Substitutions in a minibinder against a HicB-like protein from Leptospira

This site asks a binder to cover greasy side chains on a helix, satisfy backbone groups along a strand, and accommodate charges at the rim. The target is a HicB-like antitoxin domain-containing protein from Leptospira, possibly represented here by a single domain, and the binder has 93 residues. All structures and outcomes are computed, each effect coming from a comparison of predicted interfaces, and nothing is measured.

Target sequence: MISYPAILTEDKNEGGYTVEFPDLPGCITEGDTLEEALAFAKDALLLYLESIDSRKIKIPRPSERKGKNVFQIRPERKSGLRFS

Starting binder: MSKKKKITQMLIFEEKKGDKVEVEVTAKDEDGNTHKKKETLSKKEAKKYVDKILEEAGLDPKKVKFEPLKDVDGVEIMVITSKDMYLPPSLLQ

This is the structural model for those sequences.
């Protein structure tokens, strides 16, 4: 299954999290909690990939990223059906 | 009191079309409806349009930037997902 690394940055002054994808320039999300930010990041990832795919643009390959603030996000949900 | 509809996602896609730029803004609102508008503008007008869209959504244009796709000539994209965004009135014209 394909997943993309997402980098989370906590905003210690105002709280919340910003999520960005190193492989998908311009894909930026924010959430009040870690769980919310990750859910929003998945939605943003899906929108980004669908948009470039519909325009026949080659989908960037996921890179390997490691770190304490790095999360792997898949563009689809496992529920017995697959879209990617 | 301004009544604004919330959006959860906004994608701004820019594609070079000769000497002009095609800007497509897609926003998904809190009810799941998609709002989309496409404009073909000069570079200067496209920047003003995008900055207006971002401000109307409640974002600071200075804190967000388009990023080019490395292997695709003339295409830039911005996707923003946040709880505190609003449907830009300019998408409804």
């Amino acid at each position: 299954m394909i997943s993309y690394p997402a980098i989370l940055t906590e905003d210690k002054n105002e709280g919340g999290y910003t999520v960005e994808f190193p492989d998908l320039p311009g894909c930026i999300t924010e959430g009040d909690t870690l769980e919310e930010a990750l859910a929003f990041a998945k939605d943003a990832l899906l929108l980004y990939l669908e948009s470039i795919d519909s325009r026949k643009i080659k989908i960037p390959r996921p890179s390997e990223r490691k770190g304490k603030n790095v999360f792997q996000i898949r563009p689809e949900r496992k529920s017995g059906l697959r879209f990617s | 009191m301004s009544k604004k509809k919330k959006i959860t996602q906004m994608l701004i896609f820019e594609e070079k079309k000769g000497d002009k730029v095609e800007v497509e803004v897609t926003a998904k609102d809190e009810d799941g409806n998609t709002h989309k508008k496409k404009e073909t503008l000069s570079k200067k007008e496209a920047k003003k349009y995008v900055d207006k869209i971002l401000e109307e959504a409640g974002l600071d244009p200075k804190k967000v930037k388009f990023e080019p796709l490395k292997d695709v000539d003339g295409v830039e994209i911005m996707v923003i997902t946040s709880k505190d965004m609003y449907l830009p009135p300019s998408l409804l014209q």

In the starting model, the binder's fourth strand runs beside the target strand from Cys27 to Glu30 and against the helix bearing Phe40, Ala44 and Tyr48. Its first two strands reach target Leu47, Ser51 and Arg55. Each candidate is built on the running best, initially this design.

The first candidate is Glu15Asp, on the binder's first strand, where the glutamate forms a salt bridge with target Arg55. With this substitution, predicted binding appears unaffected, and the running best stands. The shorter aspartate makes no steady contact. The bridge seems dispensable, perhaps because binder Glu22 and Glu24 also pair with that arginine.

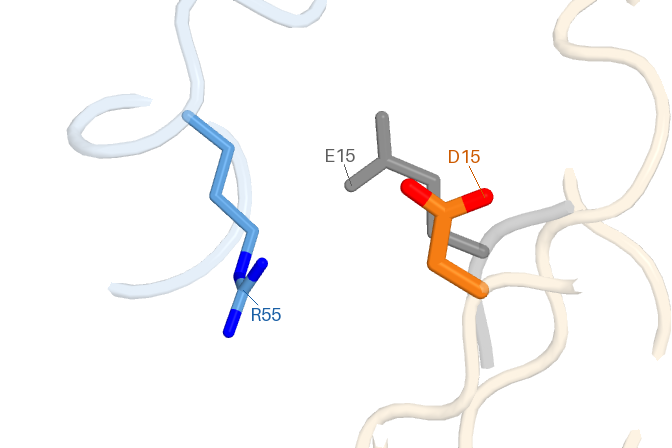
Glu15Asp beside target Arg55, with the old side chain gray, the new one orange and target residues blue, as in all close-ups. Here and below, any dashes link polar atoms that lie close in one sampled model; the description keeps to bonds found in a majority of the models.

Next come Leu11Ala and Met78Asn. Leu11, on the first strand, rests on target Leu47 and Ser51, while Met78, on the fourth, grazes target Gly26. Against the running best, the pair is predicted to be about equivalent and is not kept. Ala11 still reaches Leu47, and Asn78 only grazes Gly26. Neither original side chain appears essential in this setting.

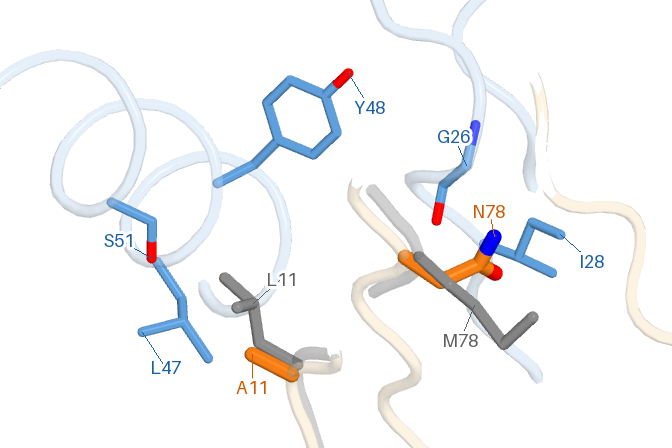
Leu11Ala and Met78Asn near target Gly26, Ile28, Leu47, Tyr48 and Ser51.

Glu24Asp and Lys83Arg both preserve charge. Glu24, on the second strand, pairs with target Arg55, and the loop residue Lys83 pairs with target Asp32 and lies against Phe40. Grafting both onto the running best leaves its modelled grip about the same, so they are set aside. Both salt bridges survive, though Arg83 leans on Asp32 instead of Phe40. Retaining the charges may be enough.

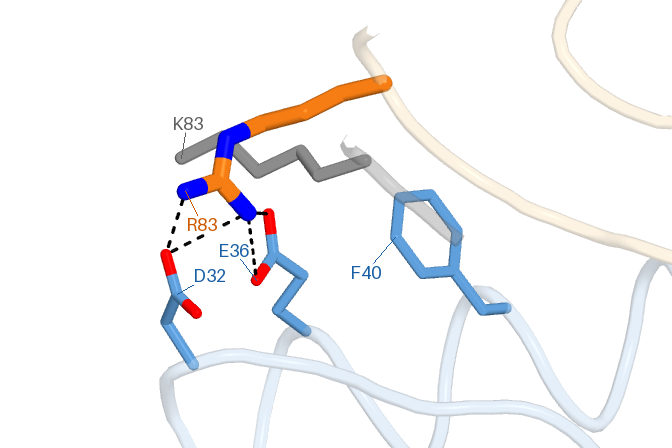
Lys83Arg with target Asp32, Glu36 and Phe40.

Met78Leu replaces the methionine that brushes target Gly26. Predicted binding improves greatly, and this becomes the running best. Leu78 packs against target Gly26 and Ile28. Binder Val79 gains contact with target Leu47, and binder Thr81 gains hydrogen bonds to target Thr29 and the Phe40 backbone, while binder Glu15 and Glu22 lose their bridges to Arg55. A branched, less flexible hydrophobe probably seats the fourth strand more snugly than either methionine or polar asparagine.

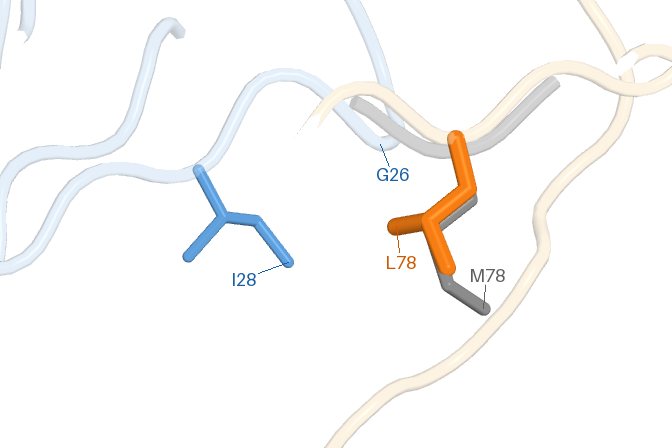
Met78Leu with target Gly26 and Ile28.

The following candidate combines Leu11Tyr and Glu67Ile. Leu11 now rests on target Ser51, and Glu67, in a loop, skims target Pro25. With these introduced, the predicted verdict is severe impairment, and both are dropped. Tyr11 contacts target Leu47 and Ile67 packs against Pro25, but binder Val79 loses its backbone hydrogen bond to target Ile28 and its contact with Ala44. The bulky tyrosine may disturb the strand pairing, although neither substitution is tested alone.

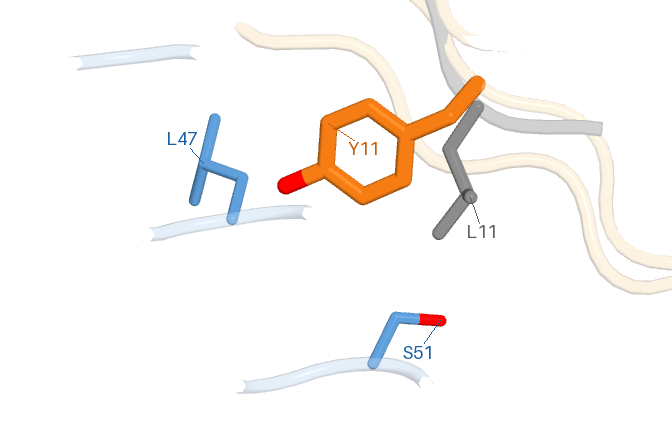
Leu11Tyr with target Leu47 and Ser51.

Val79Arg and Thr81Asn alter the fourth strand. Val79 bonds backbone to backbone with target Gly26 and Ile28 and packs against Ala44, Leu47 and Tyr48. Thr81 continues the pairing with target Ile28 and Glu30, hydrogen bonds to Thr29 and the Phe40 backbone, and touches Phe40, Asp43 and Ala44. With both replaced, modelled binding is badly compromised, and the running best stays. Arg79 touches Cys27 and Ala44, Asn81 retains only Thr29, and the backbone bonds at both positions vanish. Together, a long charged side chain and an amide seem poorly suited to space that held compact, beta-branched residues.

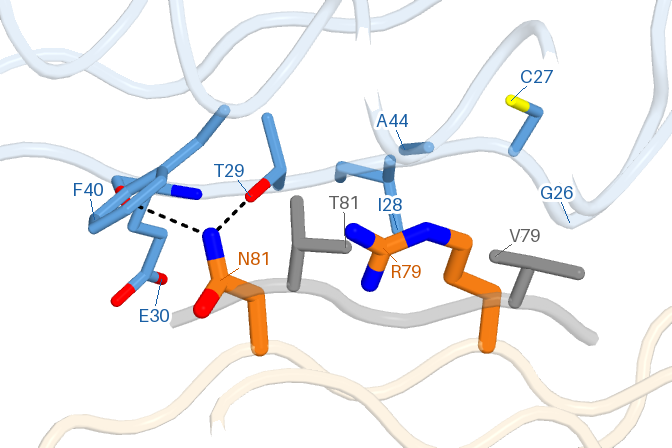
Val79Arg and Thr81Asn among target Gly26 to Glu30, Phe40 and Ala44.

Asp73Pro and Asp84Asn remove acids from binder loops. Asp73 has no steady target contact, while Asp84 sits near the like charge of target Asp32. In their presence, predicted binding appears enhanced, and both join Leu78 in the running best. Neither new residue contacts the target steadily. Asn84 may relieve repulsion and Pro73 may stiffen its loop, but their contributions cannot be separated.

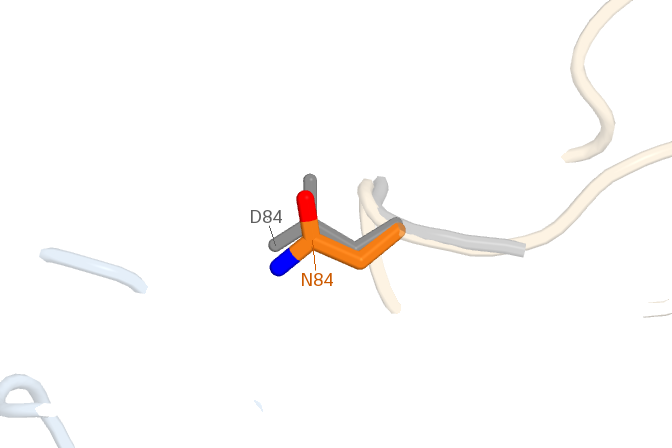
Asp84Asn, with no target residue close enough to be drawn.

Phe13Lys replaces a first-strand ring that lies against target Arg55 and Ile57. Compared with the running best, predicted binding is far weaker, and the substitution is discarded. Lys13 only brushes target Ser51, Ser54 and Arg55, and the Arg55 salt bridge passes from binder Glu24 to Glu15. The likely costs are lost hydrophobic cover and a positive charge placed beside an arginine.

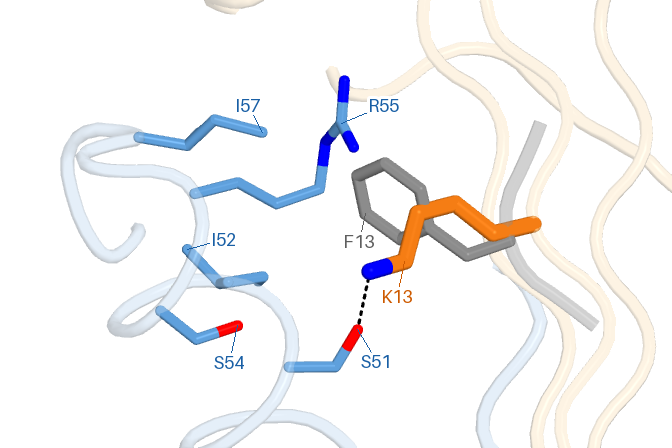
Phe13Lys with target Ser51, Ile52, Ser54, Arg55 and Ile57.

Gln9Ile comes with Ile80Pro. Gln9, on the first strand, packs against target Leu47, and Ile80, on the fourth, lightly touches target Ile28. Adding them to the running best greatly loosens its modelled grip, so neither is kept. Both new residues make only glancing contact and the binder shifts, bringing its Lys6 and Thr8 onto the target helix and pulling Phe13 off target Arg55 and Ile57. Proline lacks a backbone NH and could distort the strand, but Ile9 may share the blame.

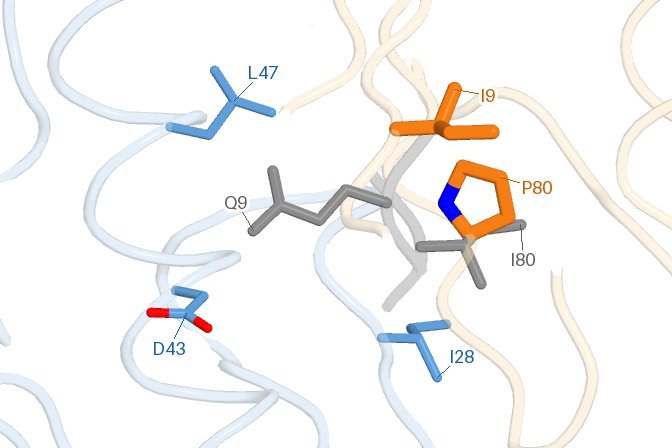
Gln9Ile and Ile80Pro with target Ile28, Asp43 and Leu47.

Phe13Ile and Ser82Val follow. Phe13 covers target Arg55 and Ile57, while the loop residue Ser82 skims target Glu30 and Phe40. Predicted binding deteriorates sharply, and the pair is rejected. Ile13 reaches Arg55 but not Ile57, and Val82 packs against Glu30. Binder Leu78 loses target Gly26, and binder Thr81 loses its hydrogen bond to target Thr29. Isoleucine may be too short to replace the ring, though the valine could also be responsible.

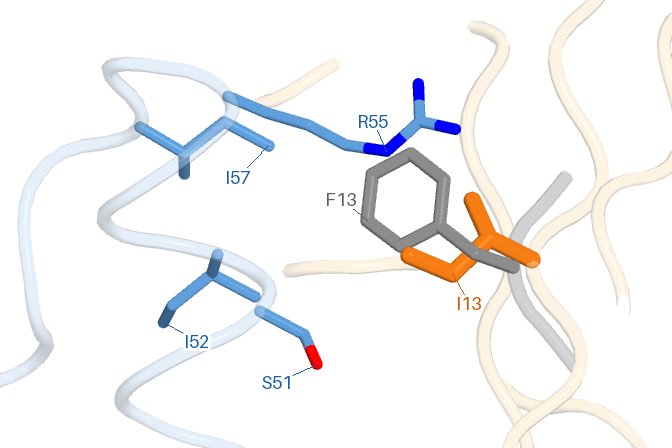
Phe13Ile with target Ser51, Ile52, Arg55 and Ile57.

Gln9Thr shortens the side chain resting on target Leu47. The predicted verdict is strong impairment, and Gln9 stays. Thr9 still touches Leu47, so its own contacts do not explain the result. Elsewhere, binder Leu78 leaves target Gly26 and binder Val79 loses its backbone bond to target Ile28. Beta-branching here, shared with the earlier isoleucine, might upset how the binder sits.

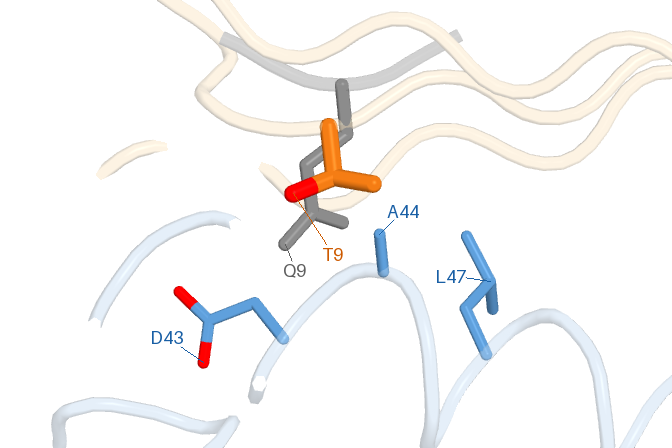
Gln9Thr with target Asp43, Ala44 and Leu47.

Glu67Asp shortens a loop residue that, in the current running best, packs against target Pro25. Binding would probably be untouched, according to the prediction, and the substitution is not adopted. Asp67 only grazes the proline, suggesting that this peripheral contact contributes little.

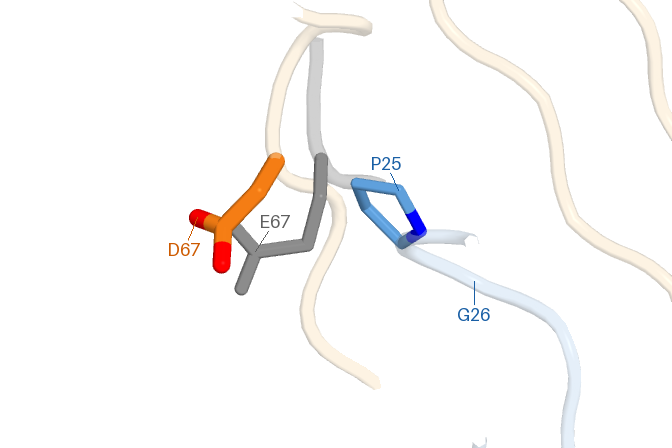
Glu67Asp with target Pro25 and Gly26.

Ile77Leu reshapes a fourth-strand residue that lies against target Tyr48. In its presence, computed binding appears essentially unaffected, and Ile77 remains. Leu77 keeps the Tyr48 contact, although binder Leu11 and Leu69 lose some packing. A hydrophobe of the same size seems to serve about as well.

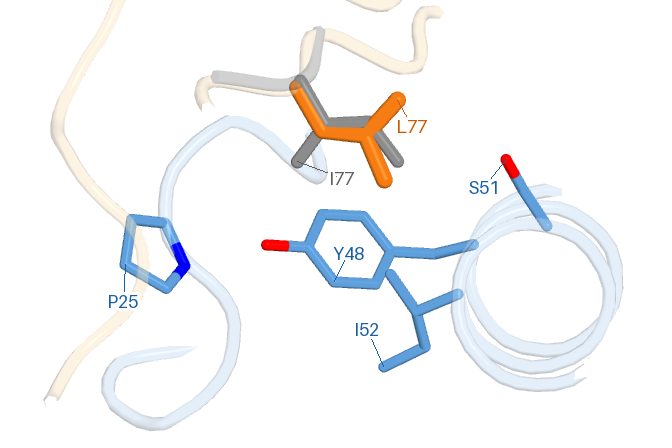
Ile77Leu with target Pro25, Tyr48, Ser51 and Ile52.

Lys83Ile removes a charge that now bridges to target Asp32 and Glu36, on a side chain that also packs against Glu36 and Phe40. Against the running best, predicted binding is weaker, so the lysine stays. Ile83 touches Asp32 and Phe40 but cannot form salt bridges. Given the earlier tolerance of arginine, this acidic patch appears to favor a positive partner.

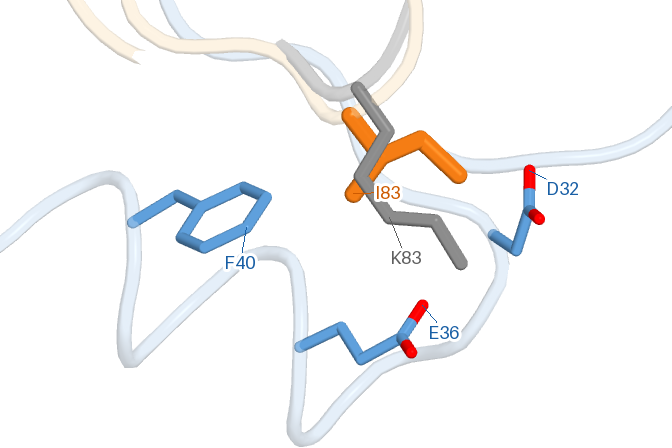
Lys83Ile with target Asp32, Glu36 and Phe40.

Ile77Ala cuts the side chain on target Tyr48 back to a methyl group. Grafting it onto the running best loosens the modelled grip considerably, and it is not retained. Ala77 only brushes target Pro25, Gly26 and Tyr48, and binder Phe13 slips off target Ile57. Since leucine is tolerated, hydrophobic bulk against the tyrosine probably matters more than exact shape.

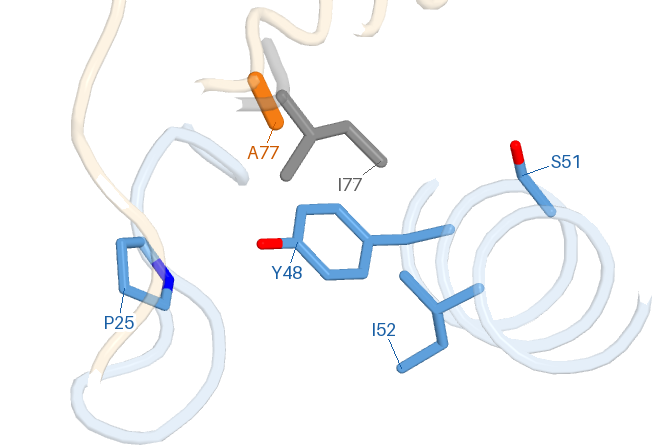
Ile77Ala with target Pro25, Tyr48, Ser51 and Ile52.

Leu11Ile changes the branching of the residue on target Ser51. Predicted binding remains comparable, and the running best is unchanged. Ile11 contacts target Leu47 instead, and binder Glu67 loses its packing on target Pro25. Together with the alanine candidate, this suggests latitude for small or medium aliphatic residues.

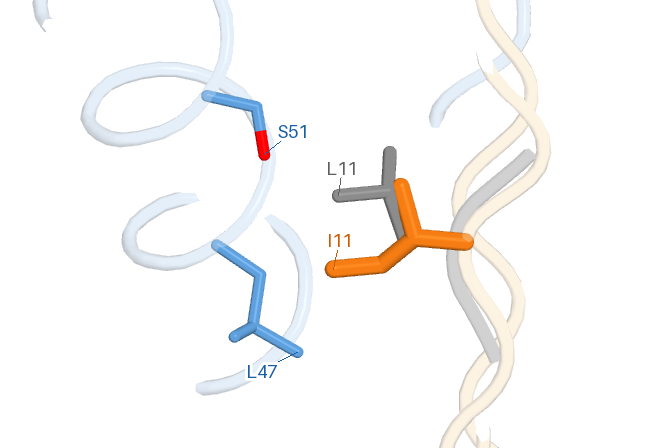
Leu11Ile with target Leu47 and Ser51.

Phe13Pro and Ile80Thr replace the ring on target Arg55 and Ile57 and the residue skimming target Ile28. The predicted verdict is severe impairment, and neither is carried forward. Pro13 retains only Arg55, Thr80 still skims Ile28, and binder Leu78 loses target Gly26. Proline may disrupt the first strand, and like the other replacements for Phe13 it misses Ile57, but a contribution from Thr80 cannot be excluded.

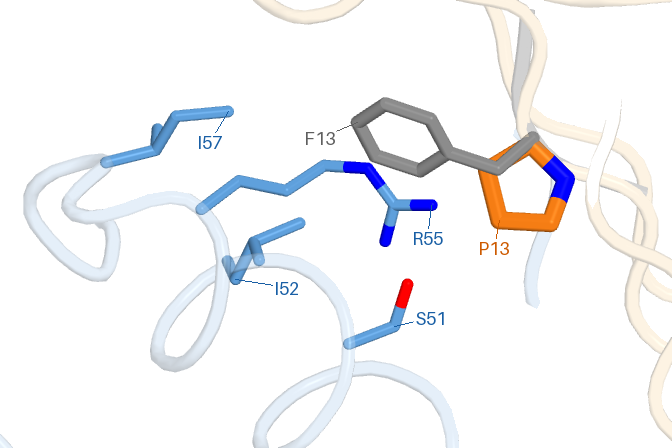
Phe13Pro with target Ser51, Ile52, Arg55 and Ile57.

The overall best carries Met78Leu, Asp73Pro and Asp84Asn. It is predicted to bind far better than the starting design, with a confidently modelled interface.

Final binder: MSKKKKITQMLIFEEKKGDKVEVEVTAKDEDGNTHKKKETLSKKEAKKYVDKILEEAGLDPKKVKFEPLKDVPGVEILVITSKNMYLPPSLLQ

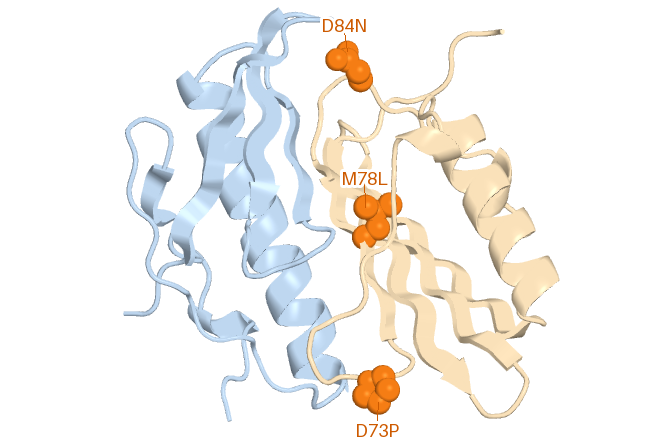
The final complex, with the target pale blue, the binder pale orange and side chains that differ from the start shown as orange spheres.

The predictions favor a binder strand paired with the target backbone from Gly26 to Glu30. On the binder, compact Val79 and Thr81 make that pairing while contacting the target helix, Leu78 packs against target Gly26, and position 77 needs an isoleucine-sized hydrophobe against target Tyr48. On the first strand, phenylalanine at 13 is favored over target Arg55 and Ile57, and glutamine at 9 against target Leu47. Position 83 prefers a positive charge facing target Asp32 and Glu36, and the pairing of Pro73 with a neutral residue at 84 is favorable. Binder positions 11, 15, 24 and 67 tolerate conservative changes.

The predictions disfavor alanine at binder position 77, lysine at 13, threonine at 9 and an uncharged hydrophobe at 83. With less certainty, because they appear only in pairs, they also argue against prolines within the contacting strands, a large ring at 11, and longer or more polar residues at 79 and 81. Regaining a salt bridge to target Arg55 does not appear to compensate for lost packing or broken strand pairing.